Biochemist: How does a binder grip a surface where exposed aromatic rings lie among acidic and basic side chains? That is the problem at this site on Fe2+ transport system protein A, from the Terrabacteria group.

The target sequence is MMSLAKGKLNMPYTVNSVNTDREDIREFLFTLGCYPGEKVTIISKLASNFIINVKDARYSIDEDLAQAIMV

The starting minibinder is MKEEHRKLIEELRKLVEEFAKKNGFEASFADLELEGKQYFRISLAKDPESKLKIAINLTKERLKVVDKDGYKSEKVPLSKIAEEVKKAMEKLL

The predicted pose of the binder on its target:
């Protein structure tokens, strides 16, 4: 199990868990579709910014959020 | 799951599915329990500009909405959740 932040571009990963103690971040990621069993793909990485695709939509998230998504 | 949560989930699923069928959206749902809290998630999509994602913390009565206008999070009593979901869906039209 690894963090999404270390993932390869354009590879579909399956979310295993969201590793954070902040309920607001977990709920936000859940709203986007980042929850166990769901697919997530990194479209681009630039510095500490990640563009991800989840549930057929693209979102810009920072590295801390990407690090919380375990795949 | 509490009976009131189960009844609300059933109501929301029917409401969203009827809207999706009438207006040509794809609907999907998820429910899960995490750290003793019950959640329900709604996704509606038709095209890149017509997407709605809603997550409800039924236990804490919190509604999160993501649409083309951004993200909002607010406390909403369970009795008002269906009304808020209707409002969010109507914005897609």
């Amino acid at each position: 199990m690894m963090s999404l932040a270390k993932g390869k571009l354009n590879m579909p990963y399956t979310v295993n868990s969201v590793n954070t103690d902040r309920e607001d971040i977990r709920e936000f990621l859940f709203t986007l579709g980042c929850y166990p069993g769901e697919k997530v793909t990194i479209i681009s990485k630039l510095a500490s910014n990640f563009i991800i695709n989840v549930k057929d939509a693209r979102y810009s998230i920072d590295e801390d959020l990407a690090q919380a998504i375990m795949v | 799951m509490k009976e009131e949560h189960r009844k609300l989930i059933e109501e929301l699923r029917k409401l969203v599915e009827e809207f999706a069928k009438k207006n040509g959206f794809e609907a999907s749902f998820a429910d899960l329990e995490l750290e003793g809290k019950q959640y329900f998630r709604i996704s509606l999509a038709k095209d890149p500009e017509s997407k709605l994602k809603i997550a409800i913390n039924l236990t804490k009565e919190r509604l999160k909405v993501v649409d083309k206008d951004g993200y909002k999070s607010e406390k909403v009593p369970l009795s008002k959740i269906a009304e808020e979901v209707k409002k969010a869906m109507e914005k897609l039209l």

Structural biologist: It has to cover the rings while accommodating the charges. All structures and changes in binding here are computed, not measured. Each variant is compared with its parent, the best design so far.

Biochemist: Binder Y39 hydrogen-bonds to target E27 and rests against target F30. Does the Y39→A variant still hold on as well?

Structural biologist: No, it is predicted to hold far less well, and no reliable bound arrangement emerges. A methyl group probably cannot fill the space the ring leaves.

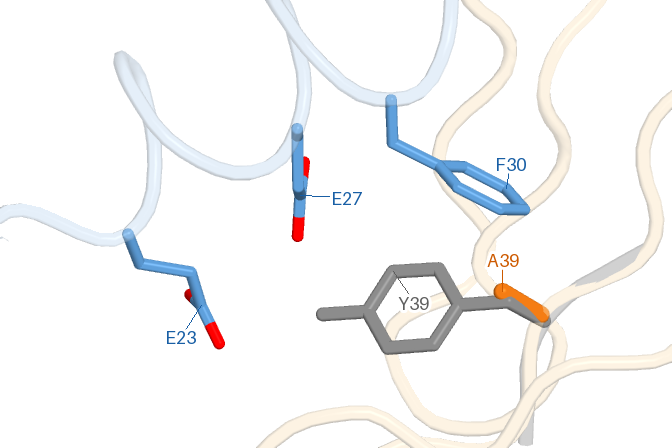
Y39→A laid onto the parent's pose, with the old side chain gray, the new one orange, and target E23, E27 and F30 blue. The close-ups each come from a single predicted structure, whose polar contacts are dashed; the discussion ignores those that don't recur across predictions.

Biochemist: On the binder's first strand, S28 grazes target K55 and L34 lies against target R26. What does S28→D/L34→D do to the strength of the complex?

Structural biologist: It greatly strengthens the modelled complex, and this becomes the parent. D28 forms a salt bridge with target K55, while D34 forms one with target R26 and touches target F30. Charge pairing likely explains the gain, though neither edit can be credited alone.

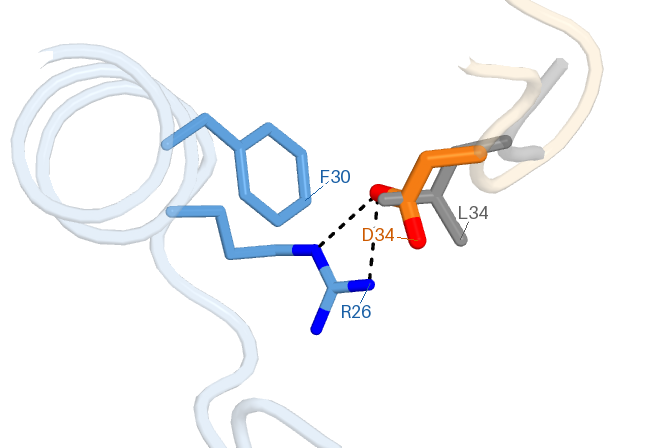
L34→D with target R26 and F30.

Biochemist: Does Y39→W, replacing the tyrosine against target E27 and F30, weaken or strengthen the association?

Structural biologist: It weakens the predicted association sharply. Tryptophan still touches target E27 but loses the hydrogen bond and the contact with target F30, suggesting that not every aromatic ring fits.

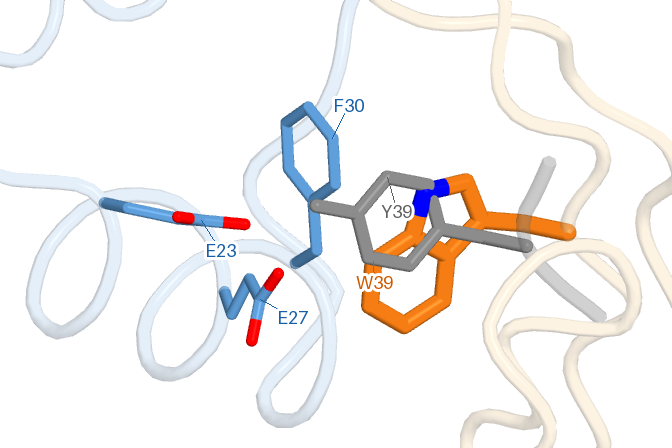
Y39→W with target E23, E27 and F30.

Biochemist: And with Y39→S at that same spot, does the binder hold on as well?

Structural biologist: No, its computed hold is far weaker, with no dependable placement. Serine keeps a hydroxyl but presumably lacks the ring's reach and surface.

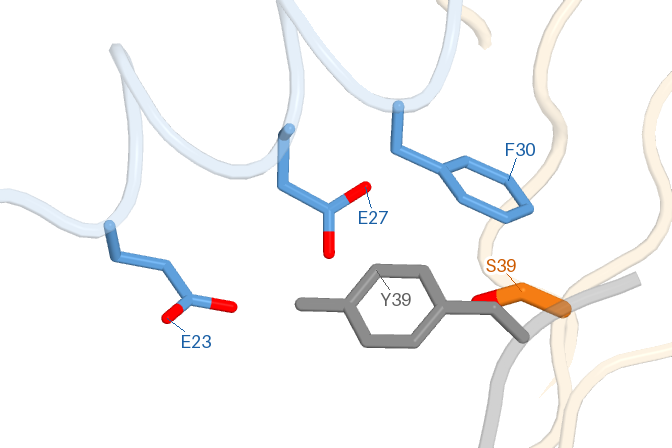
Y39→S with target E23, E27 and F30.

Biochemist: Binder N57 hydrogen-bonds to target E27, while K60, in a binder loop, has no steady partner. What does N57→F/K60→N do to the complex?

Structural biologist: It is predicted to weaken it greatly. F57 lies against target E27, and N60 only brushes target E23 and E27. Trading a carboxylate's hydrogen-bond donor for a nonpolar ring is a plausible cost, but the edits are not separated.

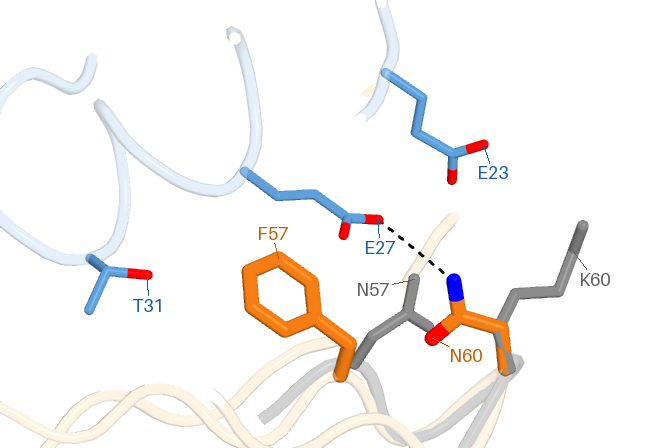
N57→F/K60→N with target E23, E27 and T31.

Biochemist: A55, on the binder's third strand, sits against target T31. Does A55→R weaken or strengthen the association?

Structural biologist: It severely weakens it in the prediction, leaving no convincing complex. There is probably too little room for arginine against the target helix.

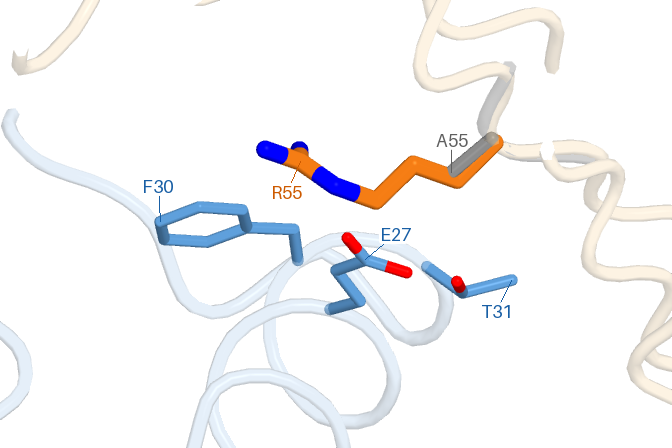
A55→R laid onto the parent's pose, with target E27, F30 and T31.

Biochemist: Binder A30 touches target Y35. Does the A30→W variant hold on as well as its parent?

Structural biologist: No, it is expected to hold much less well, and its placement is uncertain. The small side chain may be what lets the first strand approach that tyrosine.

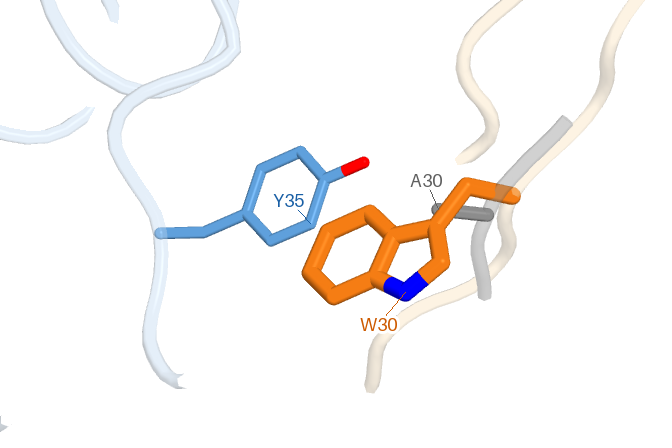
A30→W with target Y35.

Biochemist: Besides A30 on target Y35, binder K51 bonds to the backbone of target D56, and binder Y71 touches target F28. Binder K53 hydrogen-bonds to target Y59 and the backbone of target L32, V54 and K55. What does A30→E/K51→E/K53→M/Y71→F do to the complex?

Structural biologist: The computed complex is far weaker and has no trustworthy geometry. Methionine cannot donate lysine's hydrogen bonds, and E51 might repel target D56, but any of the edits could contribute.

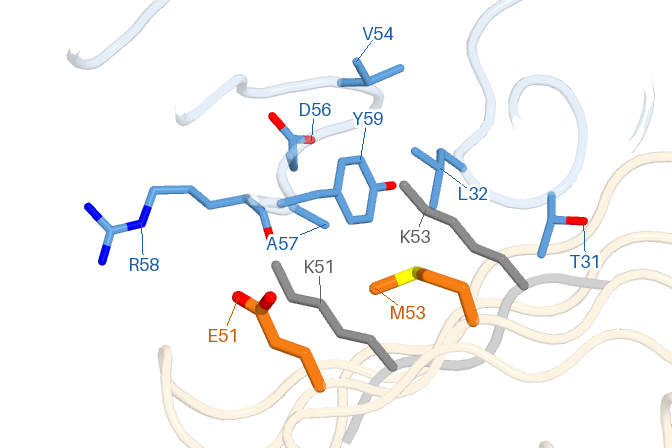
K53→M/K51→E with target L32, V54, D56 and Y59 and their neighbours.

Biochemist: K64, on the binder's fourth strand, makes a salt bridge with target E27 and touches target T31. Does K64→N weaken or strengthen the association?

Structural biologist: It strengthens the predicted association and is carried forward. N64 hydrogen-bonds to target E27 and still touches T31, which binder Y71 now reaches too. Since binder R62 already pairs with that glutamate, a compact neutral donor may suit it better.

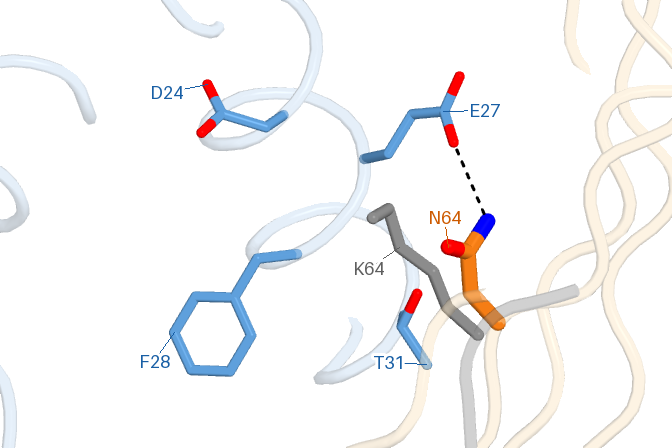
K64→N with target D24, E27, F28 and T31.

Biochemist: Binder R41 hydrogen-bonds to the backbone of target F30, T31 and L32, and lies against target Y35 and K55. Does the R41→A variant still hold on as well?

Structural biologist: Yes, and even better by prediction, so it becomes the parent. A41 keeps the contact with target Y35, and binder L32 gains one with target F30. Removing a positive charge beside target K55 may outweigh the lost hydrogen bonds.

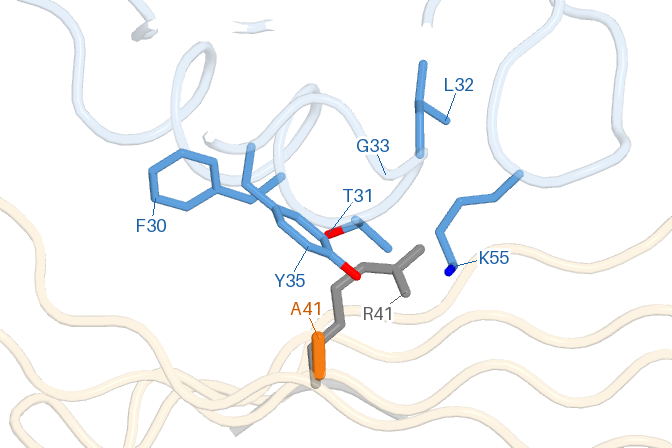
R41→A with target F30, T31, L32, Y35 and K55.

Biochemist: Binder L32 covers target F30 and Y35, and binder D34 pairs with target R26. What does L32→I/D34→E do to the strength of the complex?

Structural biologist: Nothing notable is predicted, so the parent stays. I32 covers the same rings, and E34 touches target R26 without the salt bridge. Binder Y39 also loses its hydrogen bond, hinting that its shape matters more than that bond alone.

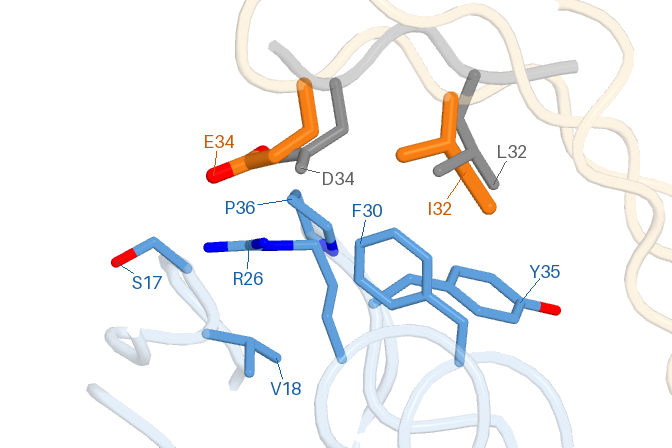
L32→I/D34→E with target R26, F30, Y35 and P36.

Biochemist: Take those same two positions, plus binder K51 on target D56 and binder Y71 on target F28 and T31. Does L32→V/D34→R/K51→D/Y71→F weaken or strengthen the association?

Structural biologist: It greatly weakens the modelled association. V32 loses target F30, R34 sits near target R26, and D51 scarcely reaches target D56, while F71 keeps the tyrosine's contacts. The charge reversals are likely culprits, though neither is isolated.

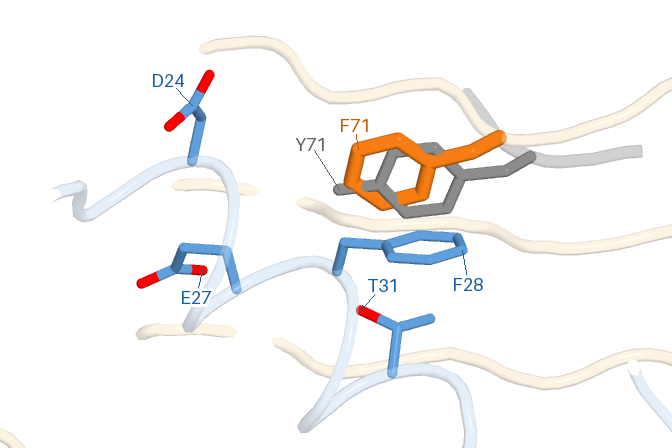
Y71→F with target D24, E27, F28 and T31.

Biochemist: Binder L32 lies on the two target rings. On the binder's second strand, S43 skims target K55, while Q38 and A45 have no lasting contact. Does L32→F/Q38→R/S43→R/A45→V hold on as well?

Structural biologist: Yes, about as well in the prediction, and the parent is kept. F32 covers target F30 and Y35. R43 pairs with target D56 but also approaches the positive target K55, so those effects may cancel.

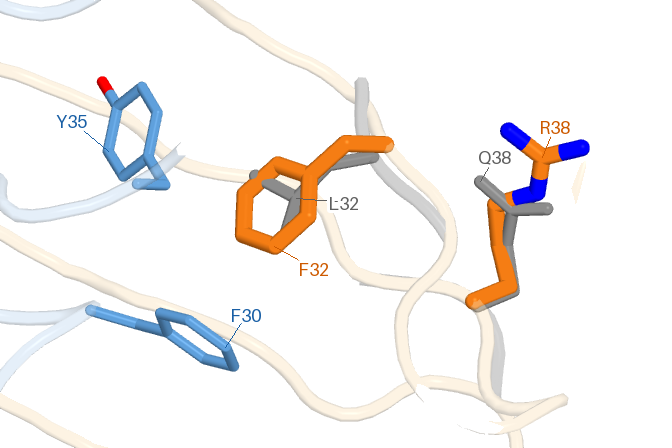
L32→F/Q38→R with target F30 and Y35.

Biochemist: What does L32→F/Q38→R/P48→G/D69→E do to the complex? The binder's P48 and D69 sit in loops, and of the four only L32 steadily touches the target.

Structural biologist: It strengthens the computed complex, and all four edits carry forward. F32 spans target F30, Y35 and P36. G48 grazes target D56, whose backbone now bonds to that of binder S50 while losing its bond to binder K51. R38 and E69 make no steady contact. Glycine may let the loop settle differently, but no variant tests it alone.

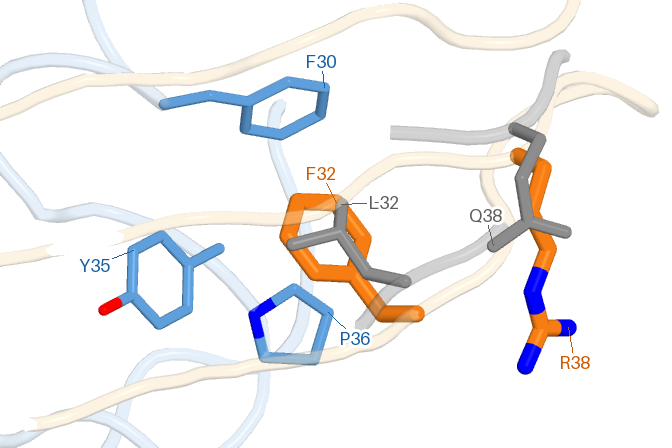
L32→F/Q38→R with target F30, Y35 and P36.

Biochemist: Binder K53 bonds to the target's backbone and Y59, and binder N64 to target E27. Does K53→R/N64→W weaken or strengthen the association?

Structural biologist: A large weakening is predicted. R53 keeps the backbone bonds but loses the bond to target Y59, and W64 spreads over target D24, E27, F28 and T31. Binder S50 lets go of target D56, and binder F32 of target P36, so the added bulk may shift the interface.

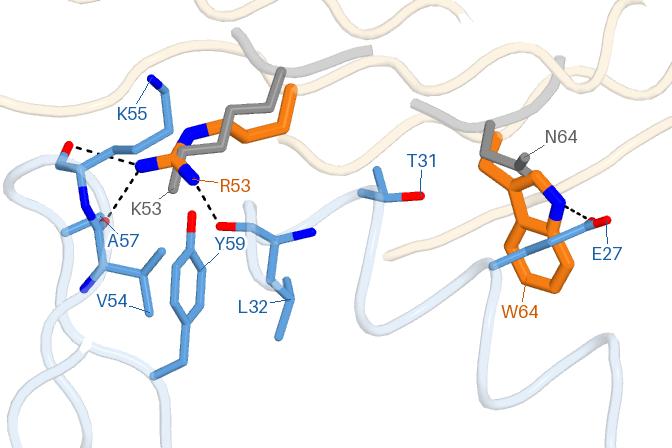
K53→R/N64→W with target E27, T31, L32, V54, K55 and Y59.

Biochemist: Binder K37 pairs with target E23, and binder R62 with target E23 and E27. Binder Y39 meets target E27 and F30, and binder Y71 target F28 and T31. Does K37→I/Y39→W/R62→E/Y71→R hold on as well?

Structural biologist: No, it is expected to hold less well. I37 loses contact, E62 faces target E27, W39 packs without the hydrogen bond, and R71 keeps only target F28. Lost charge pairing probably contributes, alongside a tryptophan that already fares poorly alone.

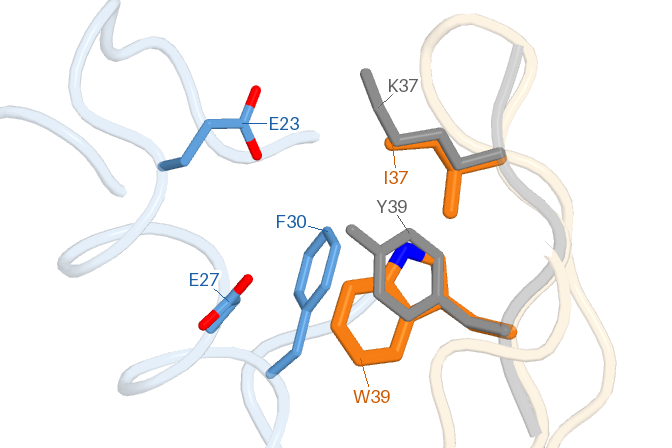
Y39→W/K37→I with target E23, E27 and F30.

Biochemist: Which design comes out best overall?

Structural biologist: The one carrying S28→D/L32→F/L34→D/Q38→R/R41→A/P48→G/K64→N/D69→E. It is predicted to bind far better than the start, with a confidently modelled interface.

Its sequence is MKEEHRKLIEELRKLVEEFAKKNGFEADFADFEDEGKRYFAISLAKDGESKLKIAINLTKERLNVVDKEGYKSEKVPLSKIAEEVKKAMEKLL

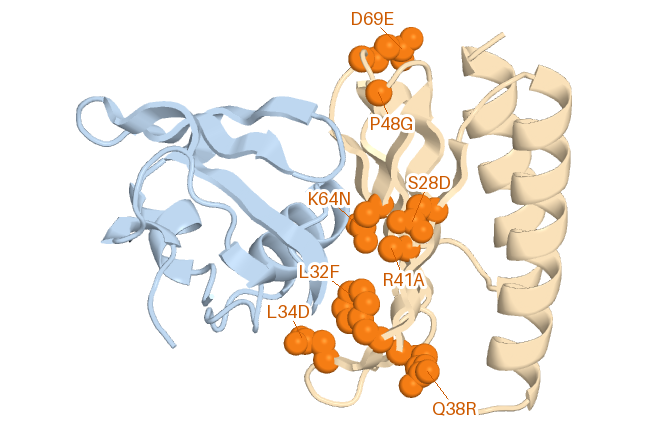
The whole final complex, with the target pale blue, the binder pale orange, and side chains that differ from the start as orange spheres.

Biochemist: So what does this target want from a binder?

Structural biologist: The predictions favor a sheet that matches charge locally: acids at binder positions 28 and 34 for target K55 and R26, and bases at 37 and 62 for the patch around target E23 and E27. They favor tyrosine at binder 39 and asparagines at 57 and 64 around target E27, with lysine at 53 donating to the target backbone. Over target F30, T31 and Y35, they favor a sizeable hydrophobic residue at binder 32 and alanines at 30, 41 and 55.

Support is most direct at binder 30, 39, 41, 55 and 64, each edited alone; the rest relies on contacts and grouped edits. The predictions argue against replacing binder Y39, putting bulk at 30 or 55, and setting like charges against target R26 or E27.